# A minibinder on the helical face of a DUF3253 protein

The binder covered a largely helical surface of a bacterial DUF3253 domain-containing protein, where alanines, a valine and a leucine lay between charged side chains. The 70-residue minibinder met this surface mainly with its third and fourth helices. All structures and binding effects described here were computed, and none was observed experimentally.

Target sequence: MSDAAIREAILAAAVARGADKSLCPSEVARALAPEDWRPLMGRVRREAIALAREGRIEVLRKGRPVDPGAEIRGVIRLRIRP

Starting binder: MSEEKKKLLIKFIELMVEKPEKELEKAEKRVEKEVGKDSALARVLIFIARNKPSISERSASELIKIIESQ

Each variant was built on, and compared with, the best design so far, called the reference. Mutations always refer to the binder, and the residues they contacted belong to the target.

## The contacts of helices 3 and 4

The first variant was Arg43Met/Leu63Asp/Gln70Arg. Arg43 had packed against Leu32 and hydrogen-bonded to its backbone, Leu63 had covered Ala12, Val15 and Ala16, and the terminal Gln70 had hydrogen-bonded to Glu8. Bearing these substitutions, the binder was predicted to bind far less strongly. No reliable complex emerged, plausibly because a charged aspartate is costly to bury against nonpolar side chains.

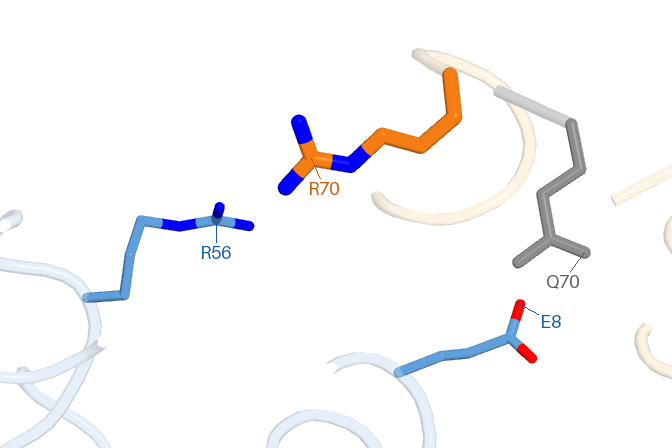
Gln70Arg near target Glu8 and Arg56, with the variant overlaid on the earlier design's pose (old side chain gray, new one orange, target residues blue). Throughout, dashed lines are the polar contacts of just the one model drawn; only those that persist from model to model count as bonds in the text.

Leu41Tyr/Arg43Glu/Gln70Met changed the same two hydrogen-bonding residues, along with Leu41, which had rested on Glu8. Applied to the reference, it disfavored predicted binding. Tyr41 lay on Ala12, while Glu43 and Met70 only grazed the target. Glutamate probably made a poor partner for the backbone around Leu32, since it cannot donate a hydrogen bond to a carbonyl.

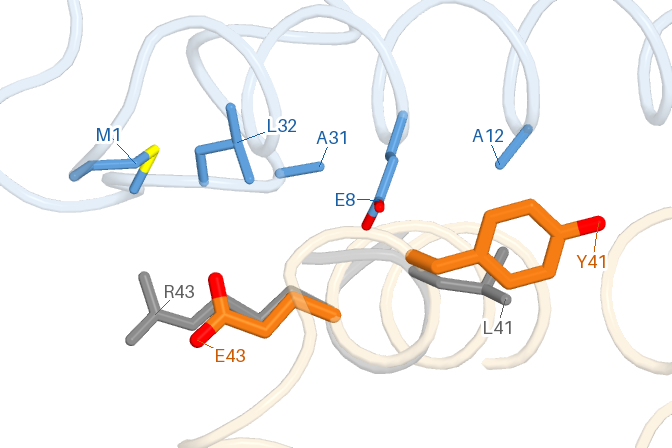
Arg43Glu and Leu41Tyr with target Glu8, Ala12, Ala31 and Leu32.

Ala40Phe/Arg43Ile/Leu63Val replaced the residues lying on Ala5, Leu32 and the Ala12–Ala16 patch, respectively. In summary, it was a large predicted setback. The binder could not be placed with confidence; phenylalanine may have crowded Ala5, and valine may have filled the patch poorly.

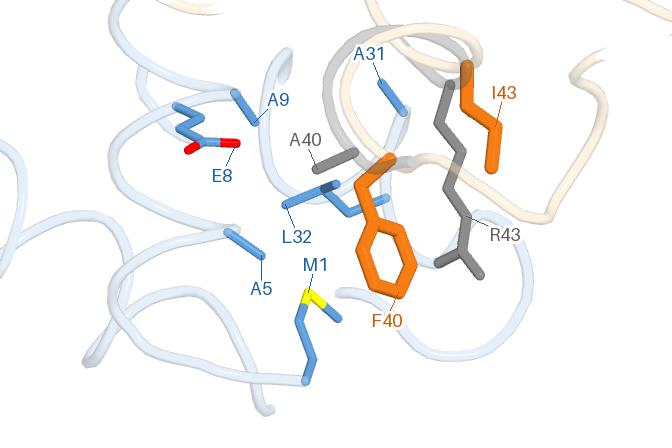
Ala40Phe and Arg43Ile with target Ala5, Glu8, Ala9, Ala31 and Leu32.

Glu62Leu/Leu63Asn/Gln70Asn altered Glu62, which had brushed Val15, together with the leucine on the patch and the glutamine bonded to Glu8. Relative to the reference, it greatly weakened the modelled association. The pose was again uncertain, consistent with the patch disfavoring even an uncharged polar group.

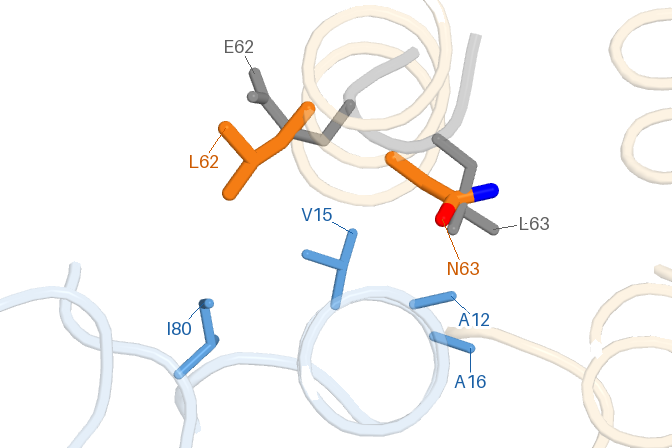
Leu63Asn and Glu62Leu with target Ala12, Val15, Ala16 and Ile80.

Ala40Ser/Ser59Ile/Gln70Asn changed the contacts with Ala5 and Glu8, as well as Ser59, which had touched Ala16 and hydrogen-bonded to the Val15 backbone. Carrying these mutations, the binder was essentially unchanged in predicted binding, and the reference was kept. Ser40 bonded to the Ala5 backbone, Ile59 packed on Val15 and Ala16, and Asn70 scarcely reached Glu8. The new contacts may have offset the lost hydrogen bonds.

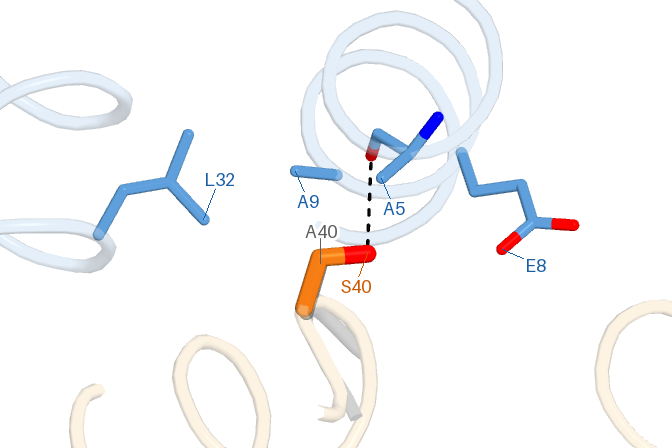
Ala40Ser with target Ala5, Glu8, Ala9 and Leu32.

Arg43Lys/Val44Ile/Phe47Val lay wholly in helix 3, where Arg43 had held Leu32, Val44 had covered Ala9, Ala12 and Ala13, and Phe47 had lain on Arg30 and Ala31. With these substitutions, the binder was expected to bind about as strongly, so they were not adopted. Lys43 kept the packing without the hydrogen bond, Ile44 also reached Val28, and Val47 retained only Ala31. Gains and losses perhaps balanced.

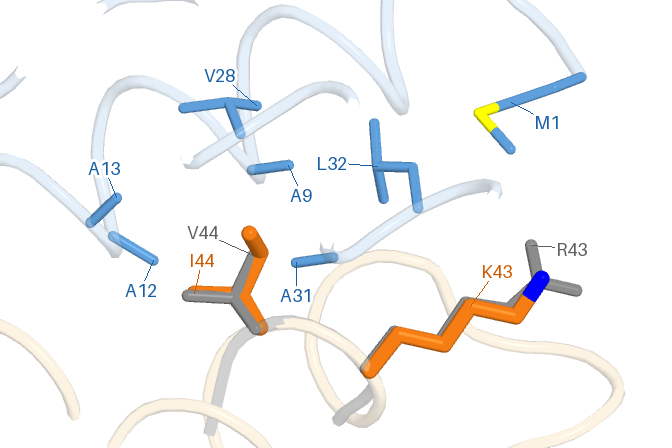
Val44Ile and Arg43Lys with target Ala9, Ala12, Ala13, Val28 and Leu32.

## Helix 3 and the binder's supporting positions

Leu41Glu/Phe47Leu/Glu62Asp replaced residues touching Glu8, the Arg30–Ala31 pair and, faintly, Val15. Applied to the reference, it strongly disfavored computed binding. Glu41 sat close to Glu8, Leu47 missed Arg30, and the binder's Gln70 lost its hydrogen bond. Repulsion between the two glutamates probably contributed.

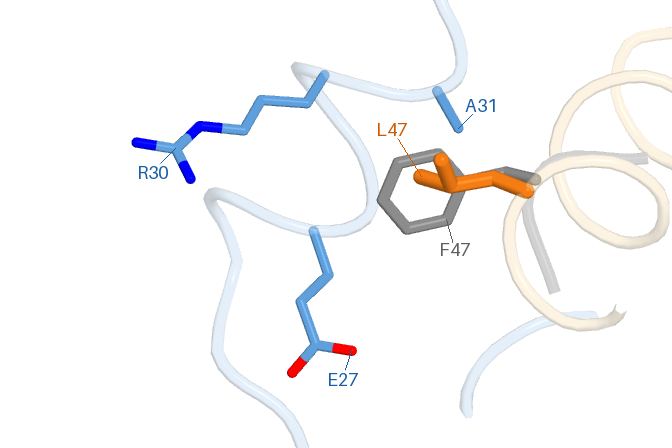
Phe47Leu with target Glu27, Arg30 and Ala31.

Lys33Glu/Leu41Ile/Glu68Lys combined a mutation at the Glu8 contact with charge reversals at two positions lacking steady contacts. The predicted result was an improvement, and this variant became the reference. Ile41 packed on both Glu8 and Ala12, although the binder's Gln70 lost its hydrogen bond. Broader nonpolar packing may have helped, but could not be separated from the charge changes.

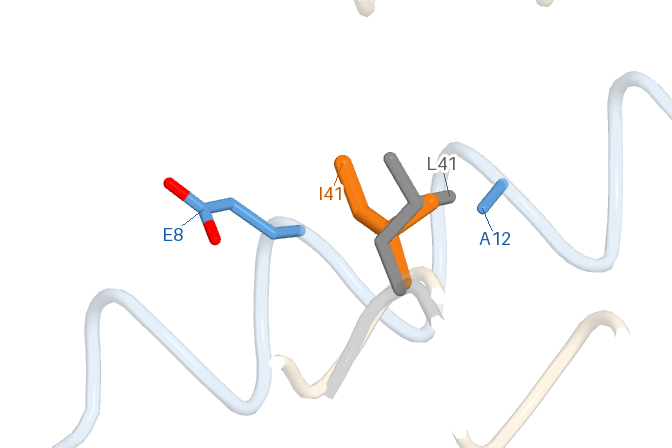
Leu41Ile with target Glu8 and Ala12.

Lys11Glu/Val35Leu/Arg43Lys changed two residues without steady contacts, in helices 1 and 2, and the arginine bonded to Leu32. Relative to the reference, it strengthened the predicted association and was carried forward. Lys43 only packed on Leu32, while the binder's Lys52 gained a salt bridge to Glu27. Because Lys43 had also appeared in a neutral variant, the other two mutations may have helped indirectly, perhaps by adjusting the fold.

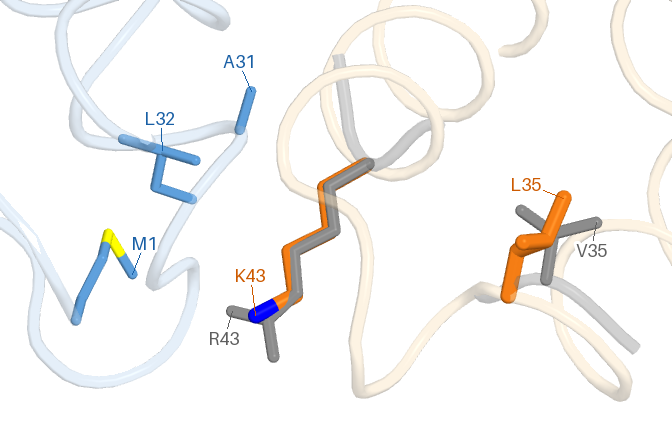
Arg43Lys and Val35Leu with target Met1, Ala31 and Leu32.

Ala40Ile/Lys43Tyr/Gln70Met enlarged the residues on Ala5 and Leu32 and replaced Gln70, now only skimming Glu8. Carrying it, the binder was severely impaired in modelled binding. Ile40 spread over Ala5, Glu8, Ala9 and Leu32, and Tyr43 added Ala31, but the binder's Leu63 left Ala12. The added bulk may have levered the binder away from the central patch.

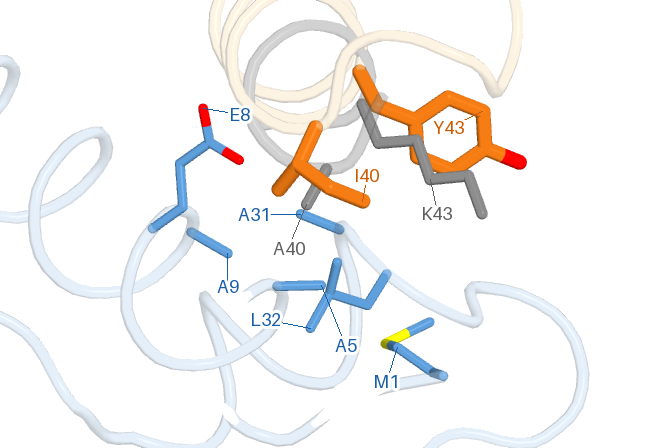
Ala40Ile and Lys43Tyr with target Ala5, Glu8, Ala9, Ala31 and Leu32.

Ile41Phe/Lys43Tyr/Ile55His placed rings at Ile41, by then resting on Ala12, at Lys43 on Leu32, and at the loop residue Ile55, which had brushed Ala16. Bearing these substitutions, the binder was predicted to bind much less strongly. No dependable pose was found, possibly because this shallow surface offered the rings little room.

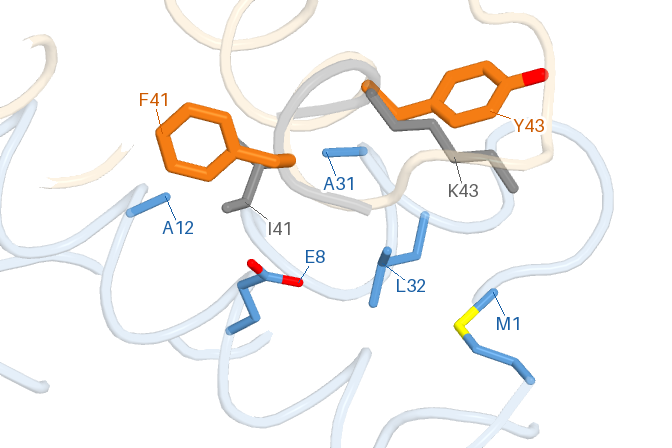
Ile41Phe and Lys43Tyr with target Glu8, Ala12, Ala31 and Leu32.

## The Ala12–Ala16 patch and its borders

Ile41Val/Ile55Val/Leu63Ile made conservative changes to the residues on Ala12, at the edge of Ala16 and across the patch. Applied to the reference, it heavily disfavored predicted binding. Val41 and Ile63 both missed Ala12, Val55 made no steady contact, and the salt bridge to Glu27 disappeared. Despite new helix 4 contacts with Leu11 and Val15, this suggested that side-chain shape mattered as well as hydrophobicity.

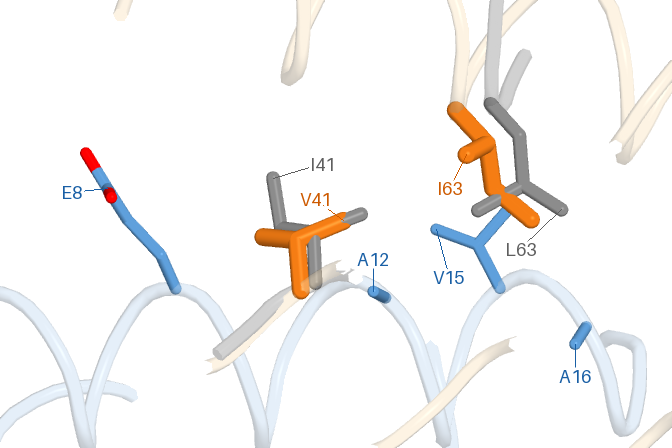
Leu63Ile and Ile41Val with target Glu8, Ala12, Val15 and Ala16.

Ile41Val/Phe47Leu/Glu62Asp shortened the residues at Ala12, at Arg30 and Ala31, and beside Val15. Overall, it was a predicted setback. Val41 reached both Glu8 and Ala12, but Leu47 missed Arg30 and the Glu27 salt bridge was lost. Those losses may have mattered, although Val47 had missed Arg30 in a neutral variant.

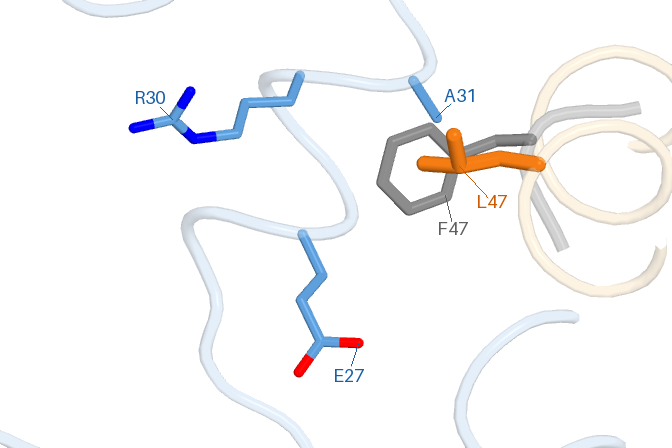
Phe47Leu beside target Glu27, Arg30 and Ala31.

Ser59Tyr/Glu62Asp/Ile66Met changed the serine bonded to Val15 and two helix 4 neighbors that had grazed it. Relative to the reference, it greatly weakened the computed association. Tyr59 left Val15 and Ala16, packing on Arg17 and Gly18 and bonding to Asp20, while Met66 reached Leu11 and Ala12. The Glu27 salt bridge was lost again. Tyrosine was probably too large for the serine's site, which the more compact isoleucine had occupied.

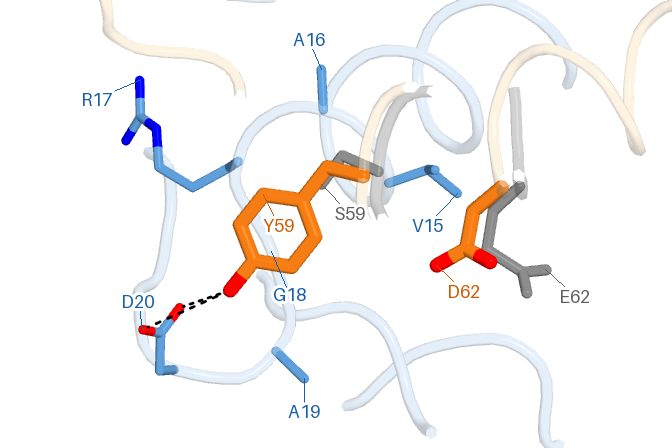
Ser59Tyr and Glu62Asp with the target segment from Val15 to Asp20.

Phe12Leu/Lys52Ser/Glu62Arg changed a helix 1 residue without steady contacts, a loop lysine paired with Glu27 but near the like-charged Arg17, and the glutamate beside Val15. Carrying it, the binder was improved in predicted binding and became the reference. Arg62 packed on Val15 and hydrogen-bonded to the Arg81 backbone. Ser52 shed both charge interactions, and the binder's Ile55 settled on Ala16 while its Ile41 left Ala12. Arginine's reach and the relief of repulsion were both plausible contributors.

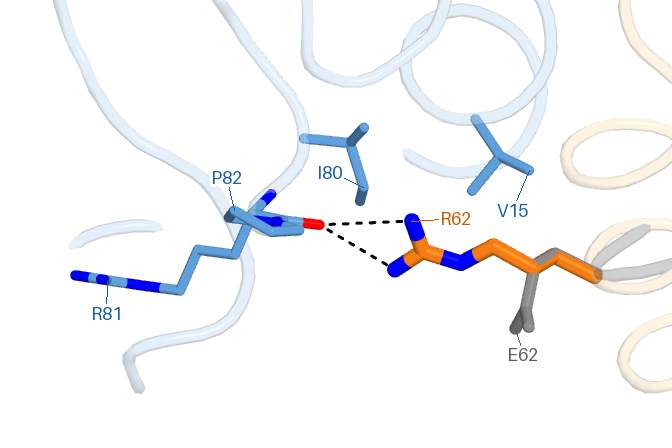
Glu62Arg with target Val15, Ile80, Arg81 and Pro82.

Arg58Val/Ser59Met/Ile66Val replaced the serine bonded to Val15 and residues lightly touching Pro82 and Val15. With these substitutions, the binder was expected to bind far less strongly. Neither new valine made steady contact, and Met59 packed on Val15 and Gly18 without the hydrogen bond. The binder's Val44 left Ala12 and its Arg62 stopped packing on Val15, suggesting that the long methionine had shifted the interface.

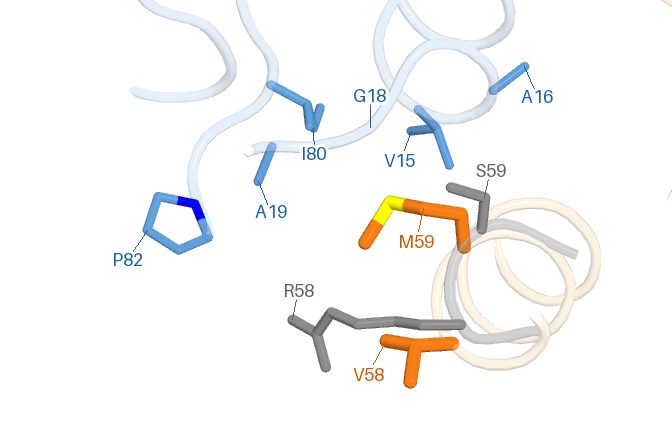
Ser59Met and Arg58Val with target Val15, Ala16, Gly18 and Pro82.

Ala40Asp/Ile48Lys/Leu63Phe altered the alanine on Ala5, an isoleucine now packed on Ala16, and the leucine across the patch. Applied to the reference, it strongly disfavored modelled binding. No trustworthy pose resulted; charges at nonpolar contacts and an oversized ring could each have been responsible.

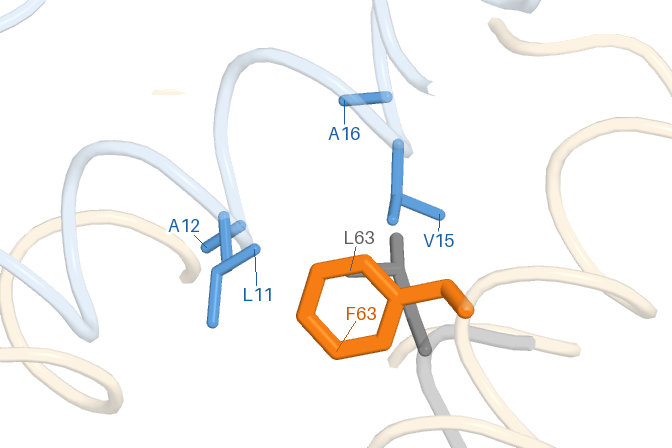
Leu63Phe with target Leu11, Ala12, Val15 and Ala16.

## What the predictions favored on this surface

The best design combined Lys33Glu/Leu41Ile/Glu68Lys, Lys11Glu/Val35Leu/Arg43Lys and Phe12Leu/Lys52Ser/Glu62Arg. It was predicted to bind far better than the starting binder, with a confidently modelled interface.

Final binder: MSEEKKKLLIELIELMVEKPEKELEKAEKRVEEELGKDSAIAKVLIFIARNSPSISERSASRLIKIIKSQ

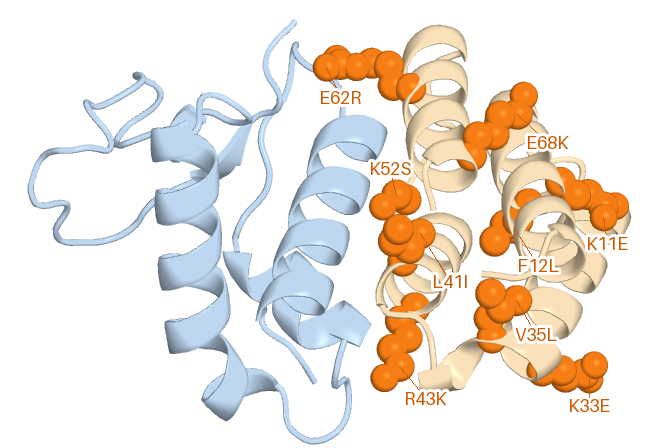
The final complex, with the target pale blue, the binder pale orange and side chains differing from the start as orange spheres.

Because mutations always came in groups, preferences at single positions remained inferences. The predictions favored a closely fitted aliphatic core: binder Val44, or possibly isoleucine, over target Ala9, Ala12 and Ala13; Ile48 and Ile55 on Ala16; and Leu63 across Ala12, Val15 and Ala16. Every variant that replaced Leu63 fared far worse.

Around that core, they favored alanine or serine at binder position 40 against Ala5, isoleucine at 41 beside Glu8, and lysine or arginine at 43 on Leu32. Phe47 covered Arg30 and Ala31, and position 59 suited a compact residue, with serine bonding to the Val15 backbone. Arginine at 62, reaching the Arg81 backbone, was favored together with a neutral serine at 52, whereas the hydrogen bond from Gln70 appeared dispensable.

The predictions argued against charged or polar groups on the central patch, acidic residues facing Glu8 or Leu32, and bulky side chains at binder positions 40, 41 and 59, even when these added contacts.